# Mutating a minibinder against a secreted Micromonospora protein

The target is a secreted protein from Micromonospora, or possibly one domain of it.

Target sequence: MPARWAIMNGVQDTVAVALITSMSTLAAAGMTGVIGAWAARRQVTSHLTGAREERAEQRATERAQRRRDAYVGFLGACDQAYRSLDRNWRQESGAGHGETYQALRGLDEAYNIVLLEGPEEVAREAELVTASINGESREQRRLVGEVAAESDGVAPADVHGPWRRTAIEERARRRDSFVDAARAALEQTR

The site is mostly helical, with a hydrophobic patch beside an arginine-rich surface. A 63-residue minibinder with two helices lies against it.

Starting binder: WLDDFDFDDFDDDDVEEFIDYFAELYEDFLEDLDDDDDDDINELLIKHFKSSLKDIFELIFLV

Modelled complex:
Amino acid sequence: MPARWAIMNGVQDTVAVALITSMSTLAAAGMTGVIGAWAARRQVTSHLTGAREERAEQRATERAQRRRDAYVGFLGACDQAYRSLDRNWRQESGAGHGETYQALRGLDEAYNIVLLEGPEEVAREAELVTASINGESREQRRLVGEVAAESDGVAPADVHGPWRRTAIEERARRRDSFVDAARAALEQTR
Amino acid sequence: WLDDFDFDDFDDDDVEEFIDYFAELYEDFLEDLDDDDDDDINELLIKHFKSSLKDIFELIFLV
Repeated sequence: MPARWAIMNGVQDTVAVALITSMSTLAAAGMTGVIGAWAARRQVTSHLTGAREERAEQRATERAQRRRDAYVGFLGACDQAYRSLDRNWRQESGAGHGETYQALRGLDEAYNIVLLEGPEEVAREAELVTASINGESREQRRLVGEVAAESDGVAPADVHGPWRRTAIEERARRRDSFVDAARAALEQTR
Repeated sequence: WLDDFDFDDFDDDDVEEFIDYFAELYEDFLEDLDDDDDDDINELLIKHFKSSLKDIFELIFLV
């Protein structure tokens, strides 16, 4: 059918438009998921190879892989939460509340895996990151609620800018501390 | 399109291209939401987004 070739050109354009249109919502989350999937594929390949080797070496390798997966998964959950919080400043219609709740649930789940896999130093840093994100979420809801209550009047355009900048810097500081601990733990494992 | 990446030959240049590509998508997302936003906030968000991705890649490739 001659029309099939014209459709294939349209499919490429549609994919490009879909990526541009949808990146606003899920680009960071999707990319974290792709990285996680790539790590999982690499882990399966390594597992198959290691299973044919020495048992003691295999167990150490498997433990290191579980820890890496836990830490990467935790960072991905953090990023999803950060993107959700960033979106909420720009969409006051309440559309983001459920998304933030789901992101915080995913963060708690990822934190519990880090707690299980350890070591204690990494779990402690993960707890501080989680507490920071939950604190930011509570304060954001309070500040956004204040603006909504005043929305019939004059809305100050930049009242929360200094707080937002401080919160972003806090994210970076807490995240960097976790990454430093995670890197140290992975290097000690092998 | 992510399937076009050769993850078996994924080197440092590929990581940087990947990070830059998604940082551009995130920047477009920020611009589409509100053009009256504080440019300093957007710059911070993009900077930390790129740093976050670099951290994830470092942990993936550490071993």

All structures and outcomes here come from computer prediction, and none has been checked by experiment. Each mutant is compared with the reference, the best design so far, which is initially the starting binder. Mutated residues always belong to the binder, and their contact partners to the target.

## L25I+L30I+I41D

Problem: In the first helix, L25 grazes target M23 and L30 rests on R90. In the second, I41 packs against R164, R165 and I168. What does L25I+L30I+I41D do?

Solution: Predicted binding is greatly reduced, and the mutant is discarded. It has no reliable pose, so its contacts cannot be read. Aspartate may remove useful nonpolar packing, or the beta-branched isoleucines may strain the first helix.

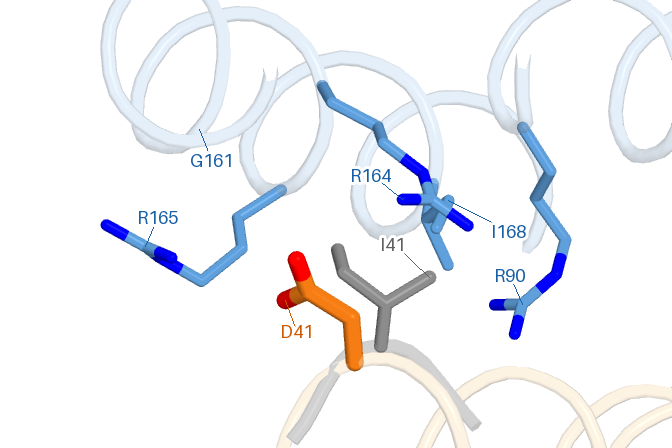
I41D near target R164, R165 and I168, with the old side chain gray, the new one orange and target residues blue. Throughout, dashed lines are the polar contacts of just the one model drawn; the discussion ignores those that don't recur across predictions.

## L2F+F29Y

Problem: Loop residue L2 touches target V34, and F29 in the first helix lies against R87. How does L2F+F29Y compare?

Solution: It is a far better predicted binder and becomes the reference. F2 finds no lasting partner, while Y29 packs on R83. The pose shifts, bringing binder D14 into a salt bridge with target R41 and binder Y21 into a hydrogen bond with the target's L26 backbone. The gain may come from this repositioning, and neither mutation can be credited alone.

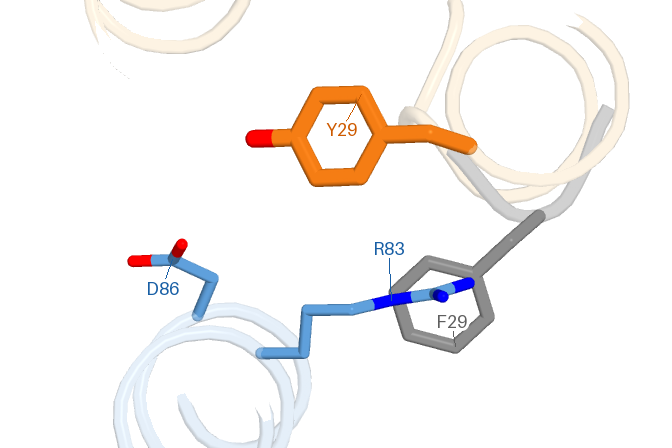
F29Y near target R83 and D86, with the old binder laid onto the new pose.

## D32N+E58T+V63I

Problem: D32 forms salt bridges with target R83 and R87, and E58 with R183. Terminal V63 touches R183, L186 and E187, and its backbone hydrogen-bonds to R68. Where does D32N+E58T+V63I rank?

Solution: It ranks lower, so the reference stays. In a shifted pose, N32 loses its hold, T58 merely packs on R183, and I63 lies against A64 and R68. Removing negative charges that paired with arginines is a plausible cause.

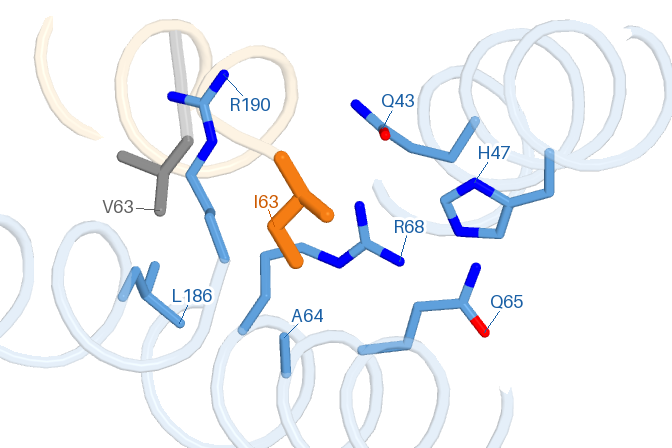
V63I near target A64, R68 and L186, with the old binder laid onto the new pose.

## D32E+H48D+V63P

Problem: D32 pairs with target R83 and R87, H48 in the second helix touches A172, and V63 contacts R68, R183, L186 and E187. What follows from D32E+H48D+V63P?

Solution: Predicted binding is essentially unchanged, and the reference is kept. The pose moves, and D48 forms salt bridges with R83, R171 and R175. However, E32 trades its arginine partners for I20, and P63 only brushes R68. Gains and losses may cancel.

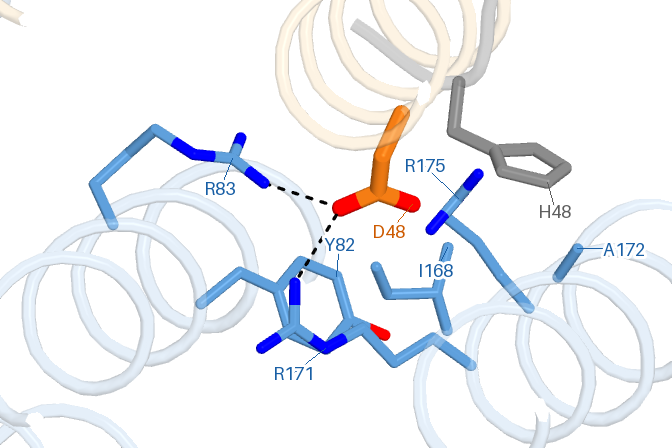
H48D among target R83, R171, A172 and R175.

## L62A+V63P

Problem: In the tail, L62 has no stable partner, while V63 reaches target R68, R183, L186 and E187. Does L62A+V63P matter?

Solution: The mutant ranks about level and is not adopted. Neither A62 nor P63 holds on to the target, which suggests that the tail's side chains contribute little in this pose.

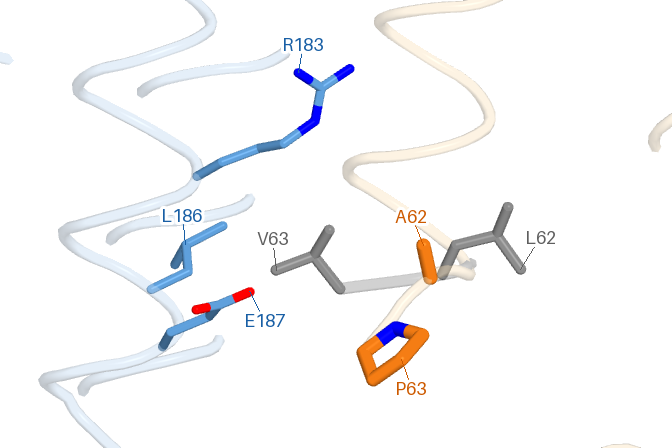
L62A+V63P near target R183, L186 and E187.

## D34N+E58Q

Problem: Loop residue D34 makes a salt bridge with target R90, as helical E58 does with R183. What happens when D34N+E58Q turns both acids into amides?

Solution: The modelled interaction gets much weaker, and both mutations are dropped. The binder shifts, N34 lets go of R90, and Q58 makes a hydrogen bond to R183 in place of the salt bridge. Amides keep roughly the same shape, so lost charge is the likely cause, though the two positions cannot be separated.

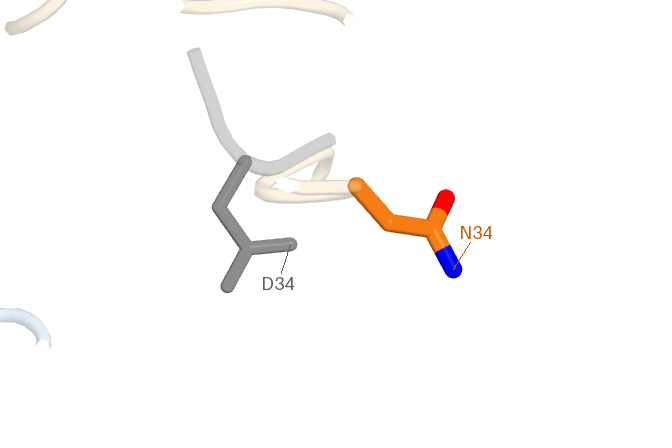
D34N, with the old binder laid onto the new pose and no target residue close enough to draw.

## D9N+Y21E+D55S

Problem: D9 has no steady partner. Y21 packs on target L26, A27 and G30 and hydrogen-bonds to the L26 backbone. D55 pairs with R175, touches V179 and sits near the like-charged D176. How does D9N+Y21E+D55S fare?

Solution: This is a poorer predicted binder, leaving the reference in place. The pose changes, N9 and E21 have no lasting contacts, and S55 retains only V179. Losing the aromatic ring and the salt bridge probably outweighs any relief from repulsion.

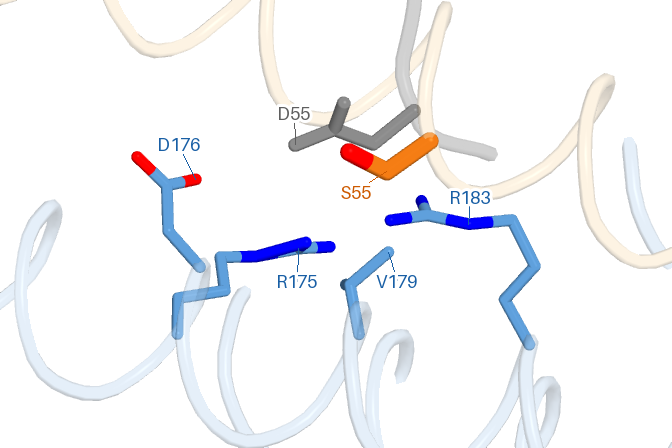
D55S near target R175, D176 and V179.

## D37E+H48D+V63P

Problem: D37, in the loop between the helices, pairs with target R164. H48 touches A172, and V63 contacts R68, R183, L186 and E187. What does D37E+H48D+V63P bring?

Solution: Predicted binding is improved, and this mutant becomes the reference. In a shifted pose, E37 keeps R164 and also packs on R90, while P63 makes only glancing contact. D48 pairs with R83, R171 and R175, and these attractions seem to outweigh the nearby negative charge of target D86.

H48D+V63P made no net difference alongside D32E, so the accompanying mutation matters. Lengthening residue 37 may help, or lengthening residue 32 may have masked a gain.

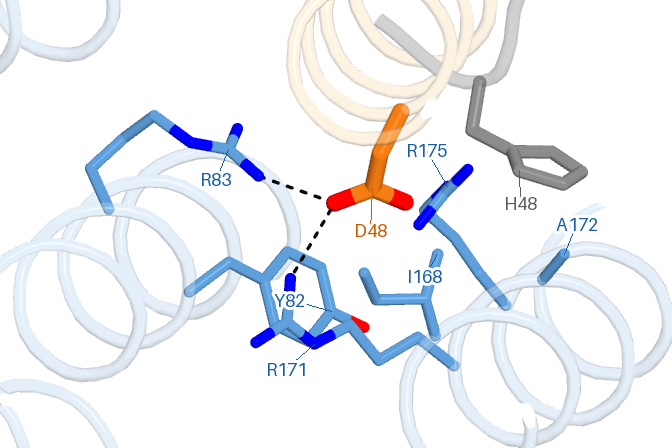
H48D beside target R83, I168, R171 and R175.

## D38E+L59T

Problem: Loop residue D38 pairs with target R165 and lies against D158. L59 in the second helix packs on L75 and A182, with a backbone hydrogen bond to R68. What is the effect of D38E+L59T?

Solution: The modelled interaction gets weaker, so neither mutation is kept. E38 loses its contacts, while T59 keeps R68 and L75 but exchanges A182 for V72. The longer acid may fit the loop poorly, and small, polar threonine may fill the hydrophobic patch less well.

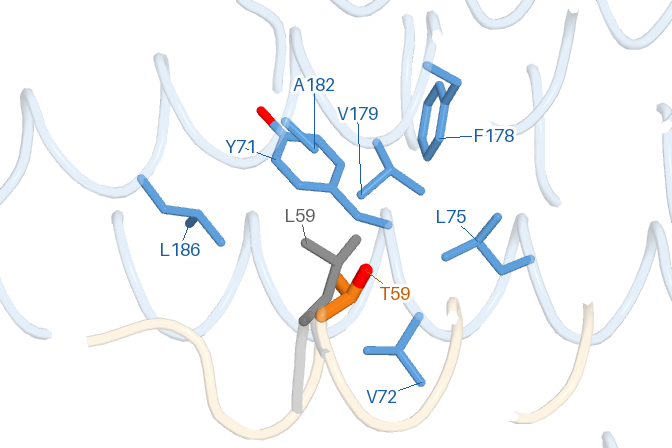
L59T near target V72, L75 and A182.

## E37D+P63V

Problem: E37 pairs with target R164 and packs on R90, while P63 skims R68 and R190. What if E37D+P63V restores the original residues?

Solution: The mutant ranks lower, and E37 and P63 stay. D37 forms salt bridges with both R90 and R164, and V63 just reaches R190. Binder I60 loses its backbone hydrogen bond to target R68, but the contacts do not clearly explain the drop. Since D48 is still present, it apparently does not account for the whole earlier gain.

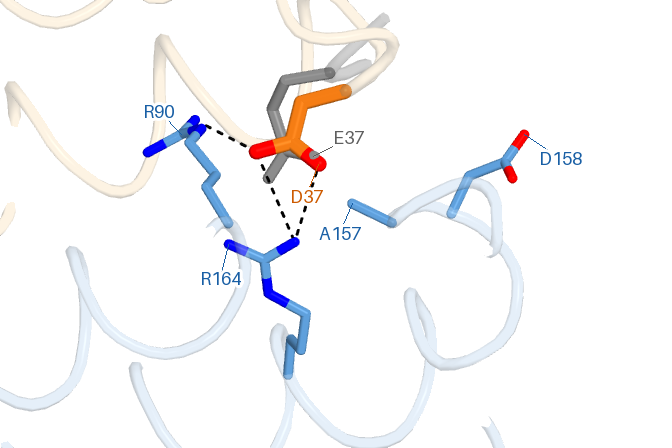
E37D near target R90, A157, D158 and R164.

## S51Y+S52Q

Problem: Midway along the second helix, S51 hydrogen-bonds to target R175 and S52 to D79. How do the larger side chains of S51Y+S52Q fare?

Solution: Predicted binding is reduced, and the serines remain. Y51 hardly meets R175. Q52 packs on Y82 and R175 and hydrogen-bonds to R83, while binder D48 loses its salt bridge to that arginine. Extra bulk may disturb a closely fitted polar network.

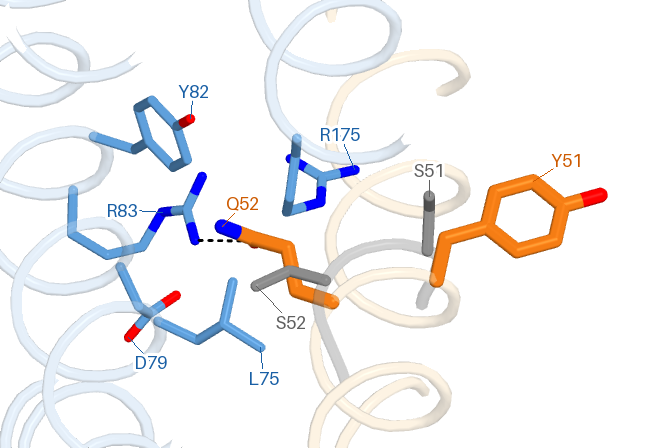
S51Y+S52Q near target D79, Y82, R83 and R175.

## Y26I+D48M

Problem: Y26 in the first helix packs on target R83. D48 pairs with R83, R171 and R175 and touches I168. How does Y26I+D48M compare?

Solution: It is a much poorer predicted binder and is set aside. The pose shifts, I26 only grazes M23, and M48 packs on Y82 and R171. Nonpolar contact probably cannot replace the salt bridges, although losing the tyrosine may also contribute.

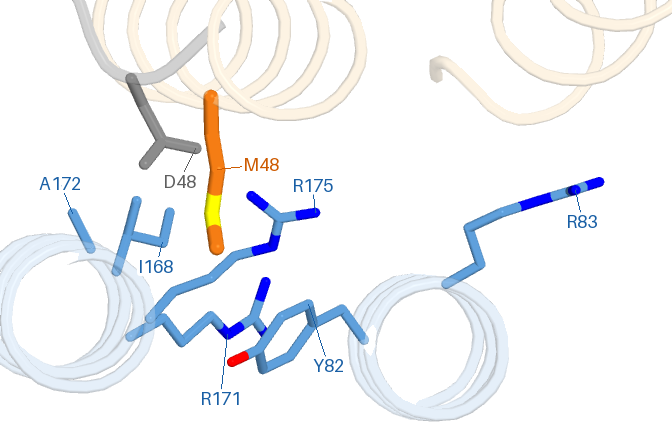
D48M near target Y82, R83, R171 and R175.

## F7Y+F57W+I60D

Problem: Loop residue F7 touches target V34. In the second helix, F57 rests on M31, and I60 packs on I35 and V72 with a backbone hydrogen bond to R68. Where does F7Y+F57W+I60D rank?

Solution: It ranks lower, and the reference holds. Y7 and W57 make no steady contact, and D60 keeps only V72. The larger rings may not fit, and a carboxylate is probably ill-suited to these nonpolar neighbors.

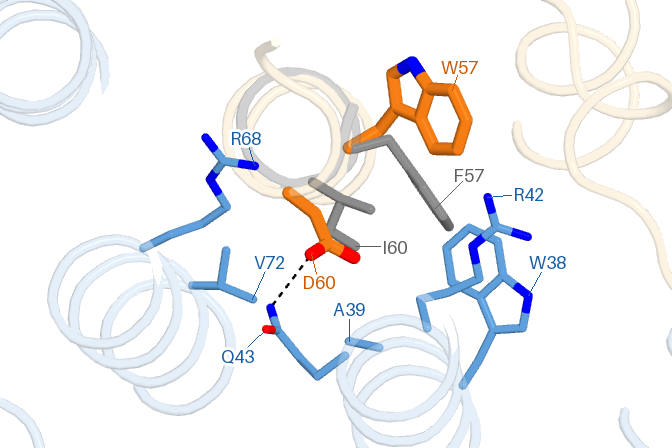
F57W+I60D near target W38, R68 and V72, with the old binder laid onto the new pose.

## D48S+L59M+P63K

Problem: D48 pairs with target R83, R171 and R175, L59 packs on L75 and A182, and P63 skims R68 and R190. What comes of D48S+L59M+P63K?

Solution: The modelled interaction gets weaker, so the mutant is not carried forward. M59 spreads across Y71, V72, L75, V179 and A182, but S48 only brushes the arginines and K63 scarcely touches R68. Lost charge pairing likely outweighs the broader packing, and lysine adds positive charge near an already positive surface.

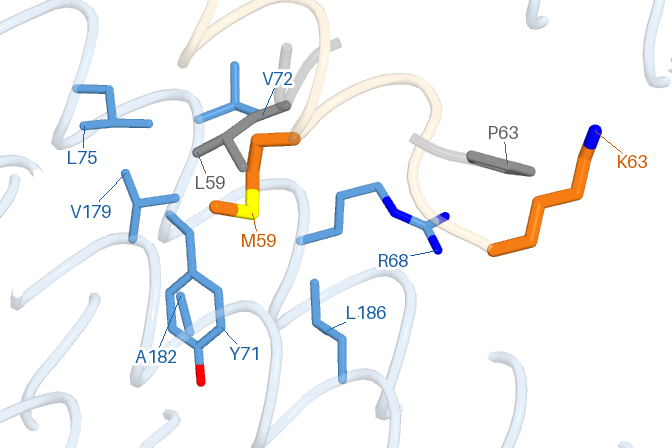
L59M+P63K near target R68, Y71, V72, L75, V179 and A182.

## Y29L+D48N+P63A

Problem: Y29 now packs on target I20, D48 pairs with R83, R171 and R175, and P63 lightly touches R68 and R190. What does Y29L+D48N+P63A do?

Solution: Predicted binding is sharply reduced, and the reference stands. L29 packs on V17 and I20, and A63 grazes R190. N48 hydrogen-bonds to the I168 backbone but forms no salt bridges. Because asparagine resembles aspartate in size, charge looks important here, although D48 is never replaced on its own.

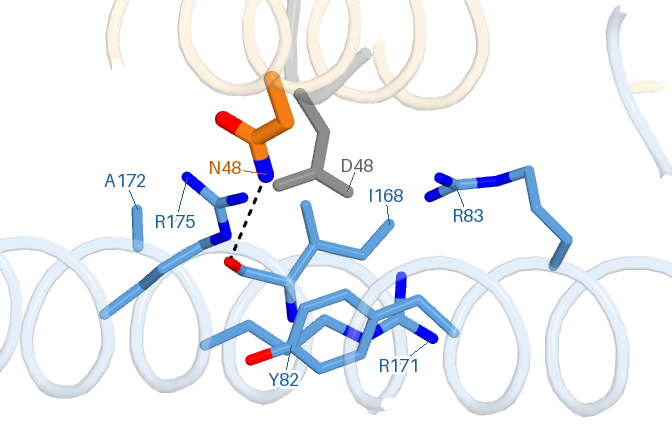
D48N near target R83, I168, R171 and R175.

## The resulting design

The best design carries L2F+F29Y+D37E+H48D+V63P. It is a far better predicted binder than the start, with a confidently modelled interface.

Final binder: WFDDFDFDDFDDDDVEEFIDYFAELYEDYLEDLDDDEDDDINELLIKDFKSSLKDIFELIFLP

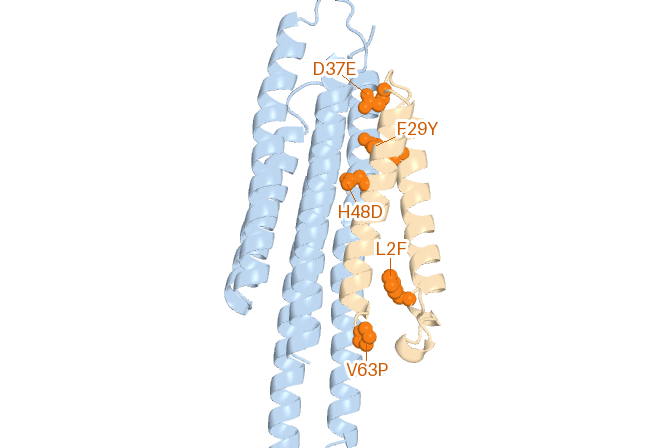
The final complex, with the target pale blue, the binder pale orange and side chains that differ from the start as orange spheres.

## What this target wants

The predictions favor acidic binder residues facing the target's arginines: D48 toward R83, R171 and R175, D35 toward R90, E37 toward R164, D38 toward R165, D55 toward R175 and E58 toward R183. Small polar side chains at binder positions 51 and 52 suit target R175 and D79.

They also favor nonpolar packing, with binder I41 and L44 along the target's R164–I168 stretch. Binder F7, I56, F57, L59 and I60 cover the patch formed by target M31, V34, I35, V72, L75 and A182. Tyrosines at binder positions 26 and 29 rest on target R83 and I20.

Since every mutant combines mutations, these preferences are inferences. The predictions argue against neutralizing paired acids, enlarging the serines, or putting polar or charged side chains at binder positions 41, 59 and 60.